# Designing an antibody Fv against a Caldisericota Roadblock/LAMTOR2 protein

The target is a Roadblock/LAMTOR2 domain-containing protein from Caldisericota, possibly just one domain of it: MDTILNELSKVEGVRGVAIVSTDGLIVEANLPQDLDPDAVAGMCATSFRNSVTTAKVLGSGKVKHVLIETEMDFIIFSSIGNGFLAVVSSRKVNLGFLRIKIDKAVKEIKEKMLEE

The starting binder is an antibody Fv: VH: EVQLVESGGGLVQPGGSLRLSCAASGFTFSSYFMHWVRQAPGKGLEWVAVIRPSLGSIAYADSVKGRFTISADTSKNTAYLQMNSLRAEDTAVYYCARAKTPLFPLLKYWGQGTLVTVSS VL: DIQMTQSPSSLSASVGDRVTITCRASQDIDIFLAWYQQKPGKAPKLLIYSADKLASGVPSRFSGSGSGTDFTLTISSLQPEDFATYYCQQHYSYRTTFGQGTKVEIK

Predicted starting complex, target first:
């Protein structure tokens, strides 16, 4: 698990990564020291749950990714089924490349979820 | 071999306190989510609390929040459940359980349970 | 929290019967549902996880199905050792919750 987050953290522009349950419990984190992991996880979980509700109301199916584009950063939540992978990156990132890396990380996380 | 052994159950009066222990062996204790699940006599299973010792991640069921405190001592490979302000409805067998993997609250390994009776 | 409702509360069956137990979640939990077997005086034993995946050492007569809110446990040919109480559990959230249980008794 640490290896998956560590590899994703090495992508140019990525500032922080975490795995969070839908109810806001930190599962794993590699976040900048100036961010409180529990506070970030709670706020991210609220945002993700609201996005799930929006998709349900609109009949759009299951949420795969949520992108929050801010003045400074991209904040990406990617579903892992019973939680999500959160990534904070610089806006100067190659978003297409980052998306590929995130998809790989999500696949690897899901595979570890199924290990007995 | 993964082993979980609960202890500390007994008879206590309403309003009293009791501390349960879950001694763990056969795995890297600090790396797993440890759960407490209870079962009132003749009733179903009710999740109580969870802790991941390495991260300090903790959550409680609403029915016990504010009254129970989950903790862990990694030097002793032991999880604890401190139960305060006990009520008759807290009467149950208390199990500790380990999640199958760190990512899943899928309870693979269980102790044999310890009985807590809250009665006047 | 996510409520899990099992049906039936109890059933009577004979050895060799096909038994079906259902579980409904109060919200979409995708495939994150487990089934446990419990015998008197014993801790629960994991049978099925992720809706349809058989846990190690569990006989193939046990199977699970479903997604979203509606889930089913099936025992294809009931054996004497299968008389027990069965629980569903959502493992969608770390605030995990269980169904009320289904007692399977000898007819």
């Amino acid at each position: 698990m640490d290896t998956i987050l560590n590899e994703l953290s090495k992508v140019e522009g990525v500032r922080g990564v975490a795995i969070v349950s839908t109810d806001g419990l930190i599962v794993e984190a590699n976040l900048p020291q100036d961010l409180d992991p529990d506070a970030v996880a709670g706020m991210c979980a609220t945002s993700f749950r609201n996005s799930v509700t929006t998709a349900k109301v609109l009949g759009s199916g299951k949420v795969k990714h949520v992108l929050i584009e801010t003045e400074m950063d991209f904040i990406i939540f990617s579903s892992i089924g019973n939680g999500f992978l959160a990534v904070v990156s610089s806006r100067k990132v190659n978003l297409g490349f980052l998306r590929i890396k995130i998809d790989k990380a999500v696949k690897e996380i899901k595979e570890k979820m199924l290990e007995e | 071999e993964v082993q979980l052994v609960e202890s500390g159950g007994g008879l206590v009066q309403p309003g009293g306190s009791l501390r349960l222990s879950c001694a763990a062996s056969g795995f890297t204790f600090s790396s797993y989510f440890m759960h407490w699940v209870r079962q009132a006599p003749g009733k179903g299973l009710e999740w109580v609390a969870v802790i991941r010792p390495s991260l300090g991640s903790i959550a409680y069921a609403d029915s016990v929040k504010g009254r129970f405190t989950i903790s862990a001592d990694t030097s002793k490979n032991t999880a604890y459940l401190q139960m305060n302000s006990l009520r008759a409805e807290d009467t149950a067998v208390y199990y500790c359980a380990r999640a199958k993997t760190p990512l899943f609250p899928l309870l693979k390994y269980w102790g044999q349970g310890t009985l807590v009776t809250v009665s006047s | 929290d996510i409520q899990m409702t099992q049906s039936p509360s109890s059933l009577s069956a004979s050895v060799g019967d096909r038994v079906t137990i259902t579980c409904r979640a109060s919200q979409d939990i995708d495939i994150f549902l487990a089934w446990y077997q419990q015998k008197p005086g014993k801790a629960p034993k994991l049978l099925i996880y992720s809706a349809d995946k058989l846990a190690s050492g569990v006989p193939s007569r046990f199977s699970g199905s479903g997604s979203g809110t509606d889930f089913t446990l099936t025992i294809s040919s009931l054996q004497p050792e299968d008389f027990a109480t069965y629980y569903c559990q959502q493992h969608y959230s770390y605030r995990t919750t269980f169904g009320q249980g289904t007692k399977v008794e000898i007819k």

Numbering runs sequentially along each chain rather than following an antibody scheme. Every structure and binding outcome here comes from computation, not from experiment.

The site spans an exposed stretch of the target from S21 to E28, the loop residues K62, G81 and N82, and the acidic C-terminus. In the starting model, heavy-chain CDR-H1 and CDR-H2 meet target L25 to E28, while CDR-H3 reaches target M113, E115 and E116. The light chain contacts the loops. Each variant is compared with the baseline, the best design so far.

## 1. Heavy-chain S57R and K100T, light-chain Y94L

What happens when heavy-chain S57R and K100T join light-chain Y94L? Predicted binding is about the same, so the baseline stays.

Heavy-chain R57 trades serine's hydrogen bond to the target I26 backbone for a salt bridge with target D38. Heavy-chain T100 loses lysine's bond to the target E115 backbone. Light-chain L94 keeps target S21 and L25 but no longer reaches V27. The gains and losses may cancel.

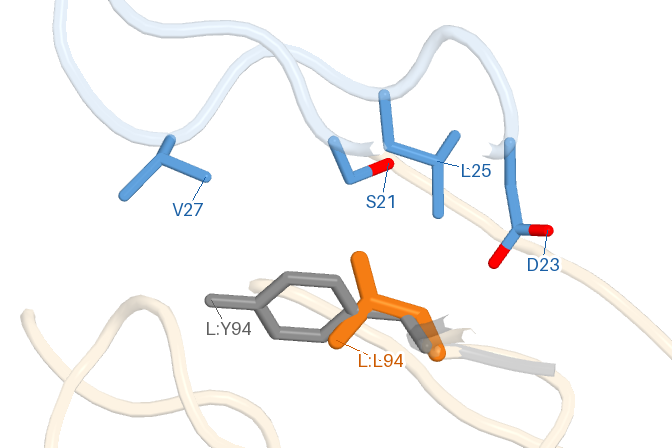
Light-chain Y94L is shown with target S21, D23, L25 and V27, with the old side chain gray, the new one orange and target residues blue. Each close-up shows one of several predicted models, with close polar atoms joined by dashes; the text counts only contacts that most of the models share.

## 2. Light-chain Y92L

How does light-chain Y92L, in CDR-L3, fare? By the model, this variant is more likely to bind, and it becomes the baseline.

Leucine rests against target N82 just as tyrosine did. The gains appear elsewhere, as heavy-chain T101 meets target M113 and L114 and hydrogen-bonds to the M113 backbone. The smaller side chain may let the Fv settle differently.

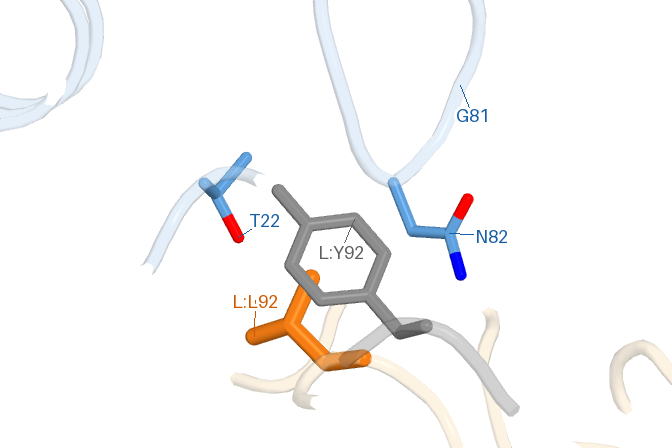
Light-chain Y92L appears beside target T22, G81 and N82.

## 3. Heavy-chain P105I and Y109R, light-chain D30L

What about heavy-chain P105I and Y109R with light-chain D30L? Together they are expected to hurt badly and are dropped.

The model can no longer place the Fv reliably. In the baseline, light-chain D30 forms a salt bridge with target K62, heavy-chain Y109 hydrogen-bonds to target E116, and heavy-chain P105 only grazes target N82. Leucine cannot keep that salt bridge, but no single swap can be blamed.

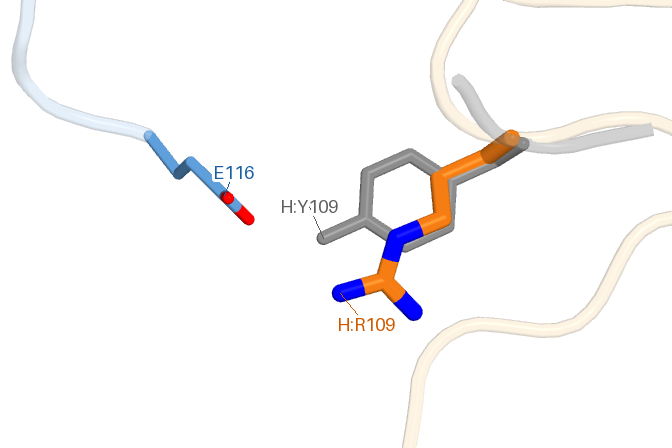
Heavy-chain Y109R is laid onto the earlier design's pose, with target E116.

## 4. Heavy-chain P102Y

Does heavy-chain P102Y, in CDR-H3, change the prediction? Hardly at all, so the baseline stands.

Proline only brushes target K112 and E115, whereas tyrosine touches target M1 and hydrogen-bonds to E28. Added contacts do not automatically make a better design.

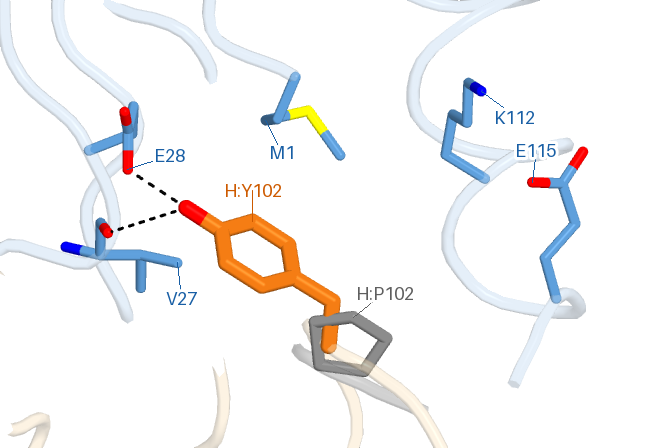
Heavy-chain P102Y is drawn with target M1, V27, E28, K112 and E115.

## 5. Light-chain F32I

What does light-chain F32I do in CDR-L1? It makes binding far less likely, by the model, and is rejected.

Phenylalanine lies against target G81 and N82, and with isoleucine no dependable arrangement emerges. A flat ring probably suits the exposed backbone around a glycine better than a branched side chain does.

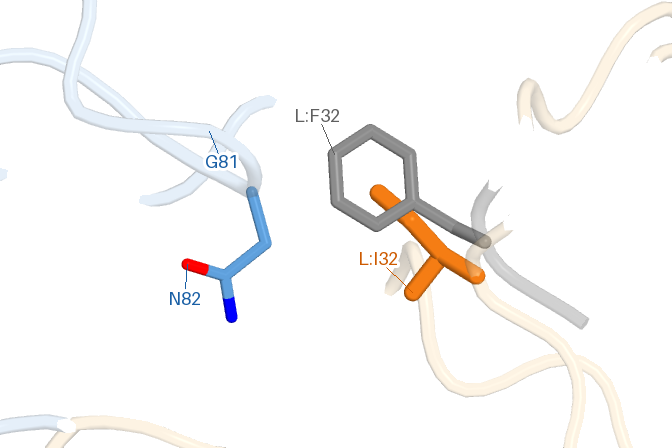
Light-chain F32I is shown with target G81 and N82.

## 6. Heavy-chain L103E and Y109E, light-chain Y94W

How do heavy-chain L103E and Y109E combine with light-chain Y94W? The expected harm is large, and none is kept.

The Fv's position becomes uncertain. Heavy-chain L103E puts a charge where leucine met the hydrophobic target residues M1, I109 and M113, and Y109E puts an acid near target E116. Light-chain W94 adds bulk by target S21 and L25. Any of these could contribute.

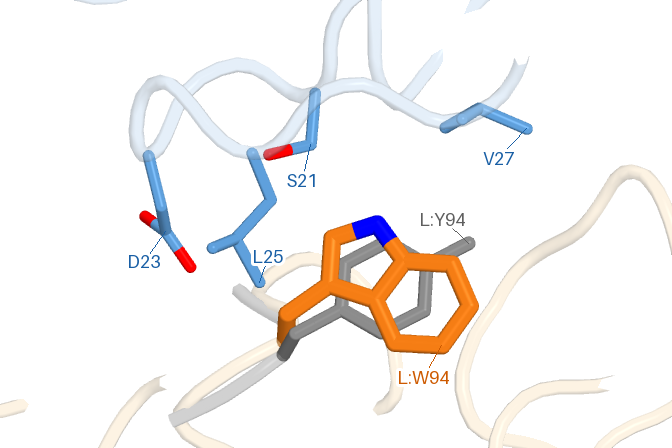
Light-chain Y94W appears with target S21, D23, L25 and V27.

## 7. Heavy-chain T101V and P102Y, light-chain Y49F

What if heavy-chain P102Y comes with heavy-chain T101V and light-chain Y49F? This set is expected to help, and all three swaps enter the baseline.

The Fv shifts on the target. Heavy-chain V101 gives up threonine's hydrogen bond to the target M113 backbone. Heavy-chain Y102 now lies among target M1, I19, V27, I109, K112 and M113, a largely hydrophobic patch suited to a ring, and its backbone bonds to target N82. In the light-chain framework, F49 meets target E116, where tyrosine had no lasting contact.

Since P102Y alone changed little, the gain seems to need one or both companion swaps.

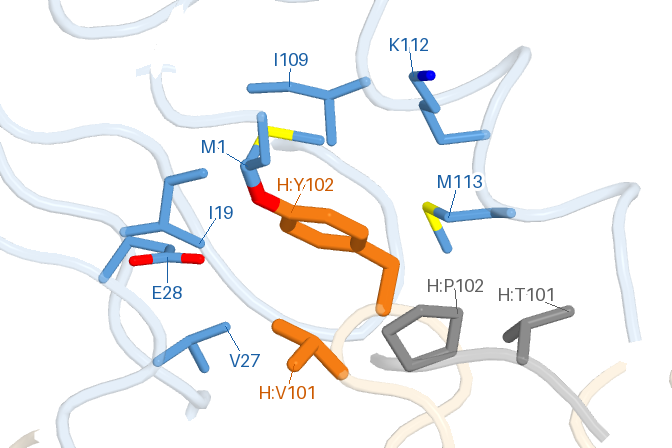
Heavy-chain P102Y and T101V are drawn with target M1, I19, V27, E28, I109, K112 and M113.

## 8. Light-chain L92D

What follows from light-chain L92D? The variant is much less likely to bind, by the model, so leucine stays.

Leucine sat against target N82, and with aspartate the model finds no trustworthy fit. Both tyrosine and leucine are accepted here, which suggests that partly burying a small, charged side chain is costly.

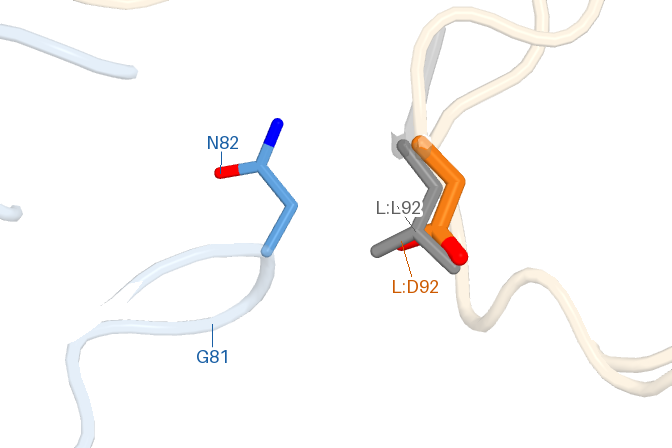
Light-chain L92D is shown beside target G81 and N82.

## 9. Heavy-chain F104L and K108R, light-chain F49Y

Where do heavy-chain F104L and K108R lead alongside light-chain F49Y? The predicted result is roughly a tie, leaving the baseline in place.

Heavy-chain L104 keeps target N82 and exchanges V27 for M113. Heavy-chain R108 loses lysine's salt bridge with target E116, and light-chain Y49 also leaves E116. New contacts from heavy-chain V101 and L103 may compensate.

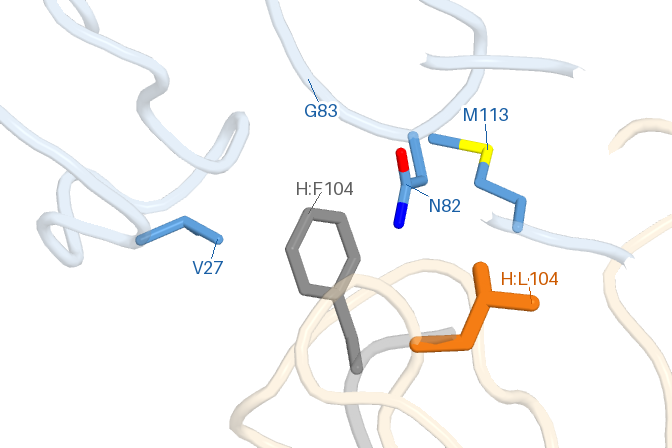
Heavy-chain F104L appears with target V27, N82, G83 and M113.

## 10. Heavy-chain Y102F

What is the effect of removing a hydroxyl with heavy-chain Y102F? It is expected to hurt, and tyrosine is retained.

Phenylalanine still meets target M1, I19, I109 and K112, but loses V27, M113 and the hydrogen bond to N82. That bond came from the binder's backbone, so the hydroxyl probably acts indirectly, perhaps by positioning the ring and its loop.

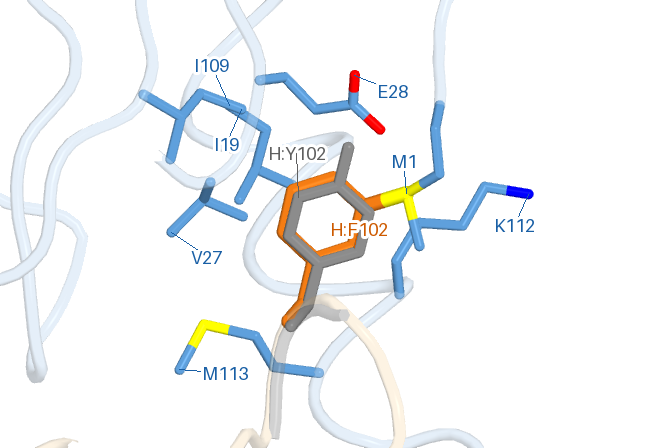
Heavy-chain Y102F is shown with target M1, I19, V27, E28, I109, K112 and M113.

## 11. Heavy-chain V101Y, light-chain L92Y and Y94F

How does heavy-chain V101Y fare with light-chain L92Y and Y94F? By the model, binding becomes far less likely, and the variant is discarded.

The Fv moves. Heavy-chain Y101 reaches target M1, K112 and M113, and light-chain Y92 adds target G81. Light-chain F94 leaves target S21, L25 and V27 for D23. Heavy-chain R52 and S57 lose their bonds to the target backbone, which may outweigh the new contacts.

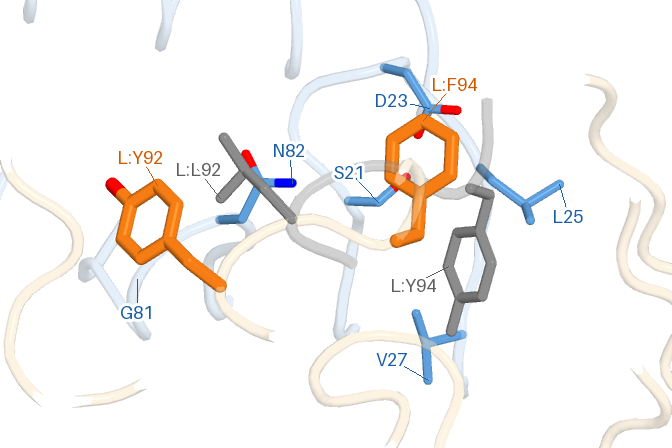
Light-chain Y94F and L92Y are drawn with target S21, D23, L25, V27, G81 and N82.

## 12. Heavy-chain A59W

What comes of heavy-chain A59W in CDR-H2? The swap is expected to hurt, so alanine remains.

Tryptophan presses against target L25, which alanine scarcely reached. However, heavy-chain S57 loses both its L25 contact and its bond to the target I26 backbone, and heavy-chain K100 loses its salt bridge with target E115. The large ring may crowd S57 aside.

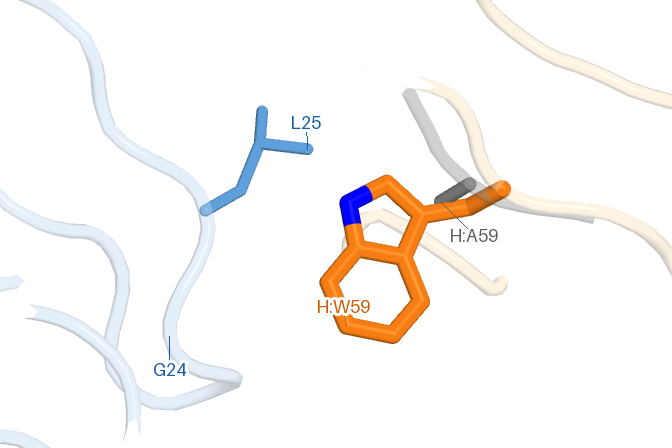
Heavy-chain A59W appears beside target G24 and L25.

## 13. Heavy-chain L106G

And heavy-chain L106G, in CDR-H3? This variant is less likely to bind, by the model, and is set aside.

Leucine only skimmed target E116, and glycine makes no lasting contact. Nearby, heavy-chain F104 loses target V27, while heavy-chain L103 moves onto target S21, V27 and I80. Leucine may therefore help shape the loop.

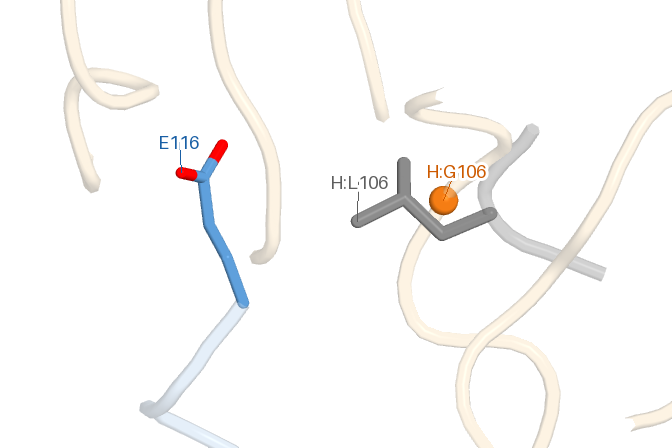
Heavy-chain L106G is shown with target E116.

## 14. Light-chain F49G, L54M and Y94D

What do light-chain F49G, L54M and Y94D do together? They are expected to hurt severely, and the baseline holds.

No reliable complex is predicted. F49G removes a ring from target E116, which light-chain L54 only grazed, and Y94D puts a charge where a ring covered target S21, L25 and V27. Either lost ring is a plausible cause.

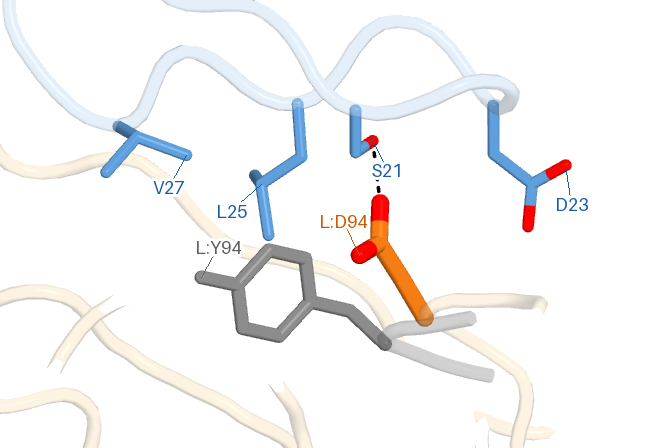
Light-chain Y94D is drawn with target S21, D23, L25 and V27.

## 15. Heavy-chain F33S and A59G, light-chain L54P

What results from heavy-chain F33S and A59G plus light-chain L54P? Modelled binding is far less likely, so none carries forward.

The model cannot settle on a placement. Serine cannot replace the heavy-chain F33 ring over target L25 and V27. The other two positions had little contact, but glycine and proline could alter their loops, so the cause remains open.

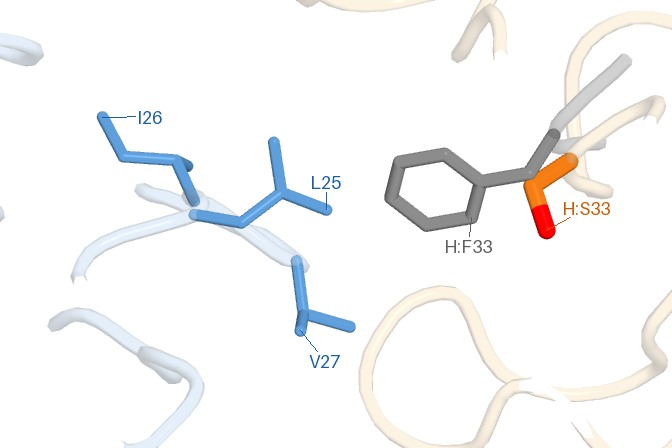
Heavy-chain F33S appears with target L25, I26 and V27.

## 16. Heavy-chain R52A

How does the design respond to heavy-chain R52A in CDR-H2? The swap is expected to hurt greatly, and arginine stays.

Arginine hydrogen-bonds to the target V27 backbone and forms a salt bridge with target E28. Alanine can do neither, and the Fv is left without a well-defined position, suggesting that R52 is an anchor.

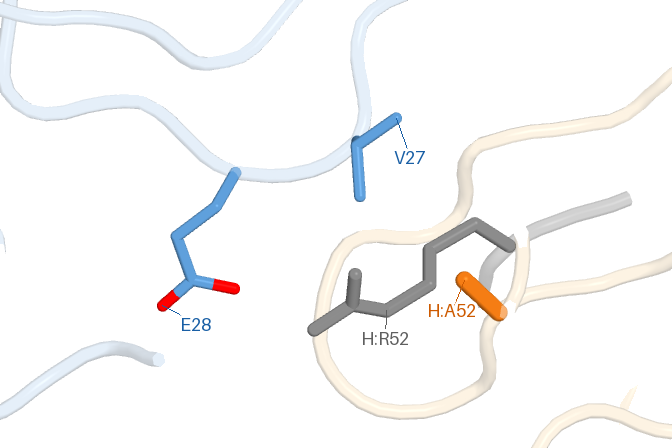
Heavy-chain R52A is shown beside target V27 and E28.

## 17. Heavy-chain P105L

What does heavy-chain P105L do in CDR-H3? By the model, it makes the design far more likely to bind, and it joins the baseline.

Neither proline nor leucine holds a contact with the target. Elsewhere, heavy-chain L55 gains target E28, light-chain L46 gains target E116, and light-chain F49 gains target L114. Heavy-chain F33 loses target L25, and heavy-chain K100 loses its salt bridge. These changes do not clearly explain so large a gain, though replacing proline may free the loop to fit better. The similar P105I in variant 3 came with other swaps on an earlier baseline, so it does not test this idea.

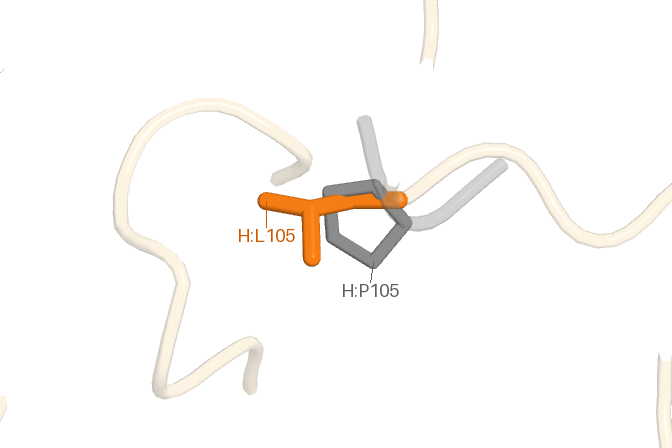
Heavy-chain P105L is shown with no target residue close enough to draw.

## The final design and what the target wants

The best design carries heavy-chain T101V, P102Y and P105L with light-chain Y49F and Y92L. Its interface is confidently predicted, and by the model it is far more likely to bind than the start.

Its sequence is: VH: EVQLVESGGGLVQPGGSLRLSCAASGFTFSSYFMHWVRQAPGKGLEWVAVIRPSLGSIAYADSVKGRFTISADTSKNTAYLQMNSLRAEDTAVYYCARAKVYLFLLLKYWGQGTLVTVSS VL: DIQMTQSPSSLSASVGDRVTITCRASQDIDIFLAWYQQKPGKAPKLLIFSADKLASGVPSRFSGSGSGTDFTLTISSLQPEDFATYYCQQHLSYRTTFGQGTKVEIK

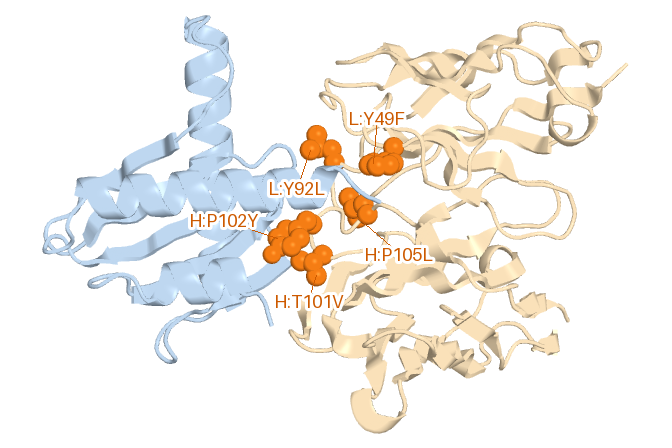
The whole final complex shows the target in pale blue, the binder in pale orange and side chains that differ from the start as orange spheres.

Along target L25 to E28, the predictions favor arginine at heavy-chain 52 and room for heavy-chain S57 to bond to the target backbone. Hydrophobic side chains at heavy-chain 33 and light-chain 94 cover target V27 and L25, though neither position was changed alone.

At target G81 and N82, they favor a ring at light-chain 32 and leucine at light-chain 92. The patch around target I19, I109 and K112 suits tyrosine at heavy-chain 102, which also hydrogen-bonds to target D2 in the final model. Its benefit appears in company with heavy-chain V101 and light-chain F49. Leucines at heavy-chain 105 and 106 are favored too, probably for the shape they give CDR-H3.

The predictions disfavor an acid at light-chain 92, tryptophan at heavy-chain 59, and loss of the heavy-chain Y102 hydroxyl. Less certainly, they argue against putting acids on the target's hydrophobic patches or breaking the salt bridge between light-chain D30 and target K62.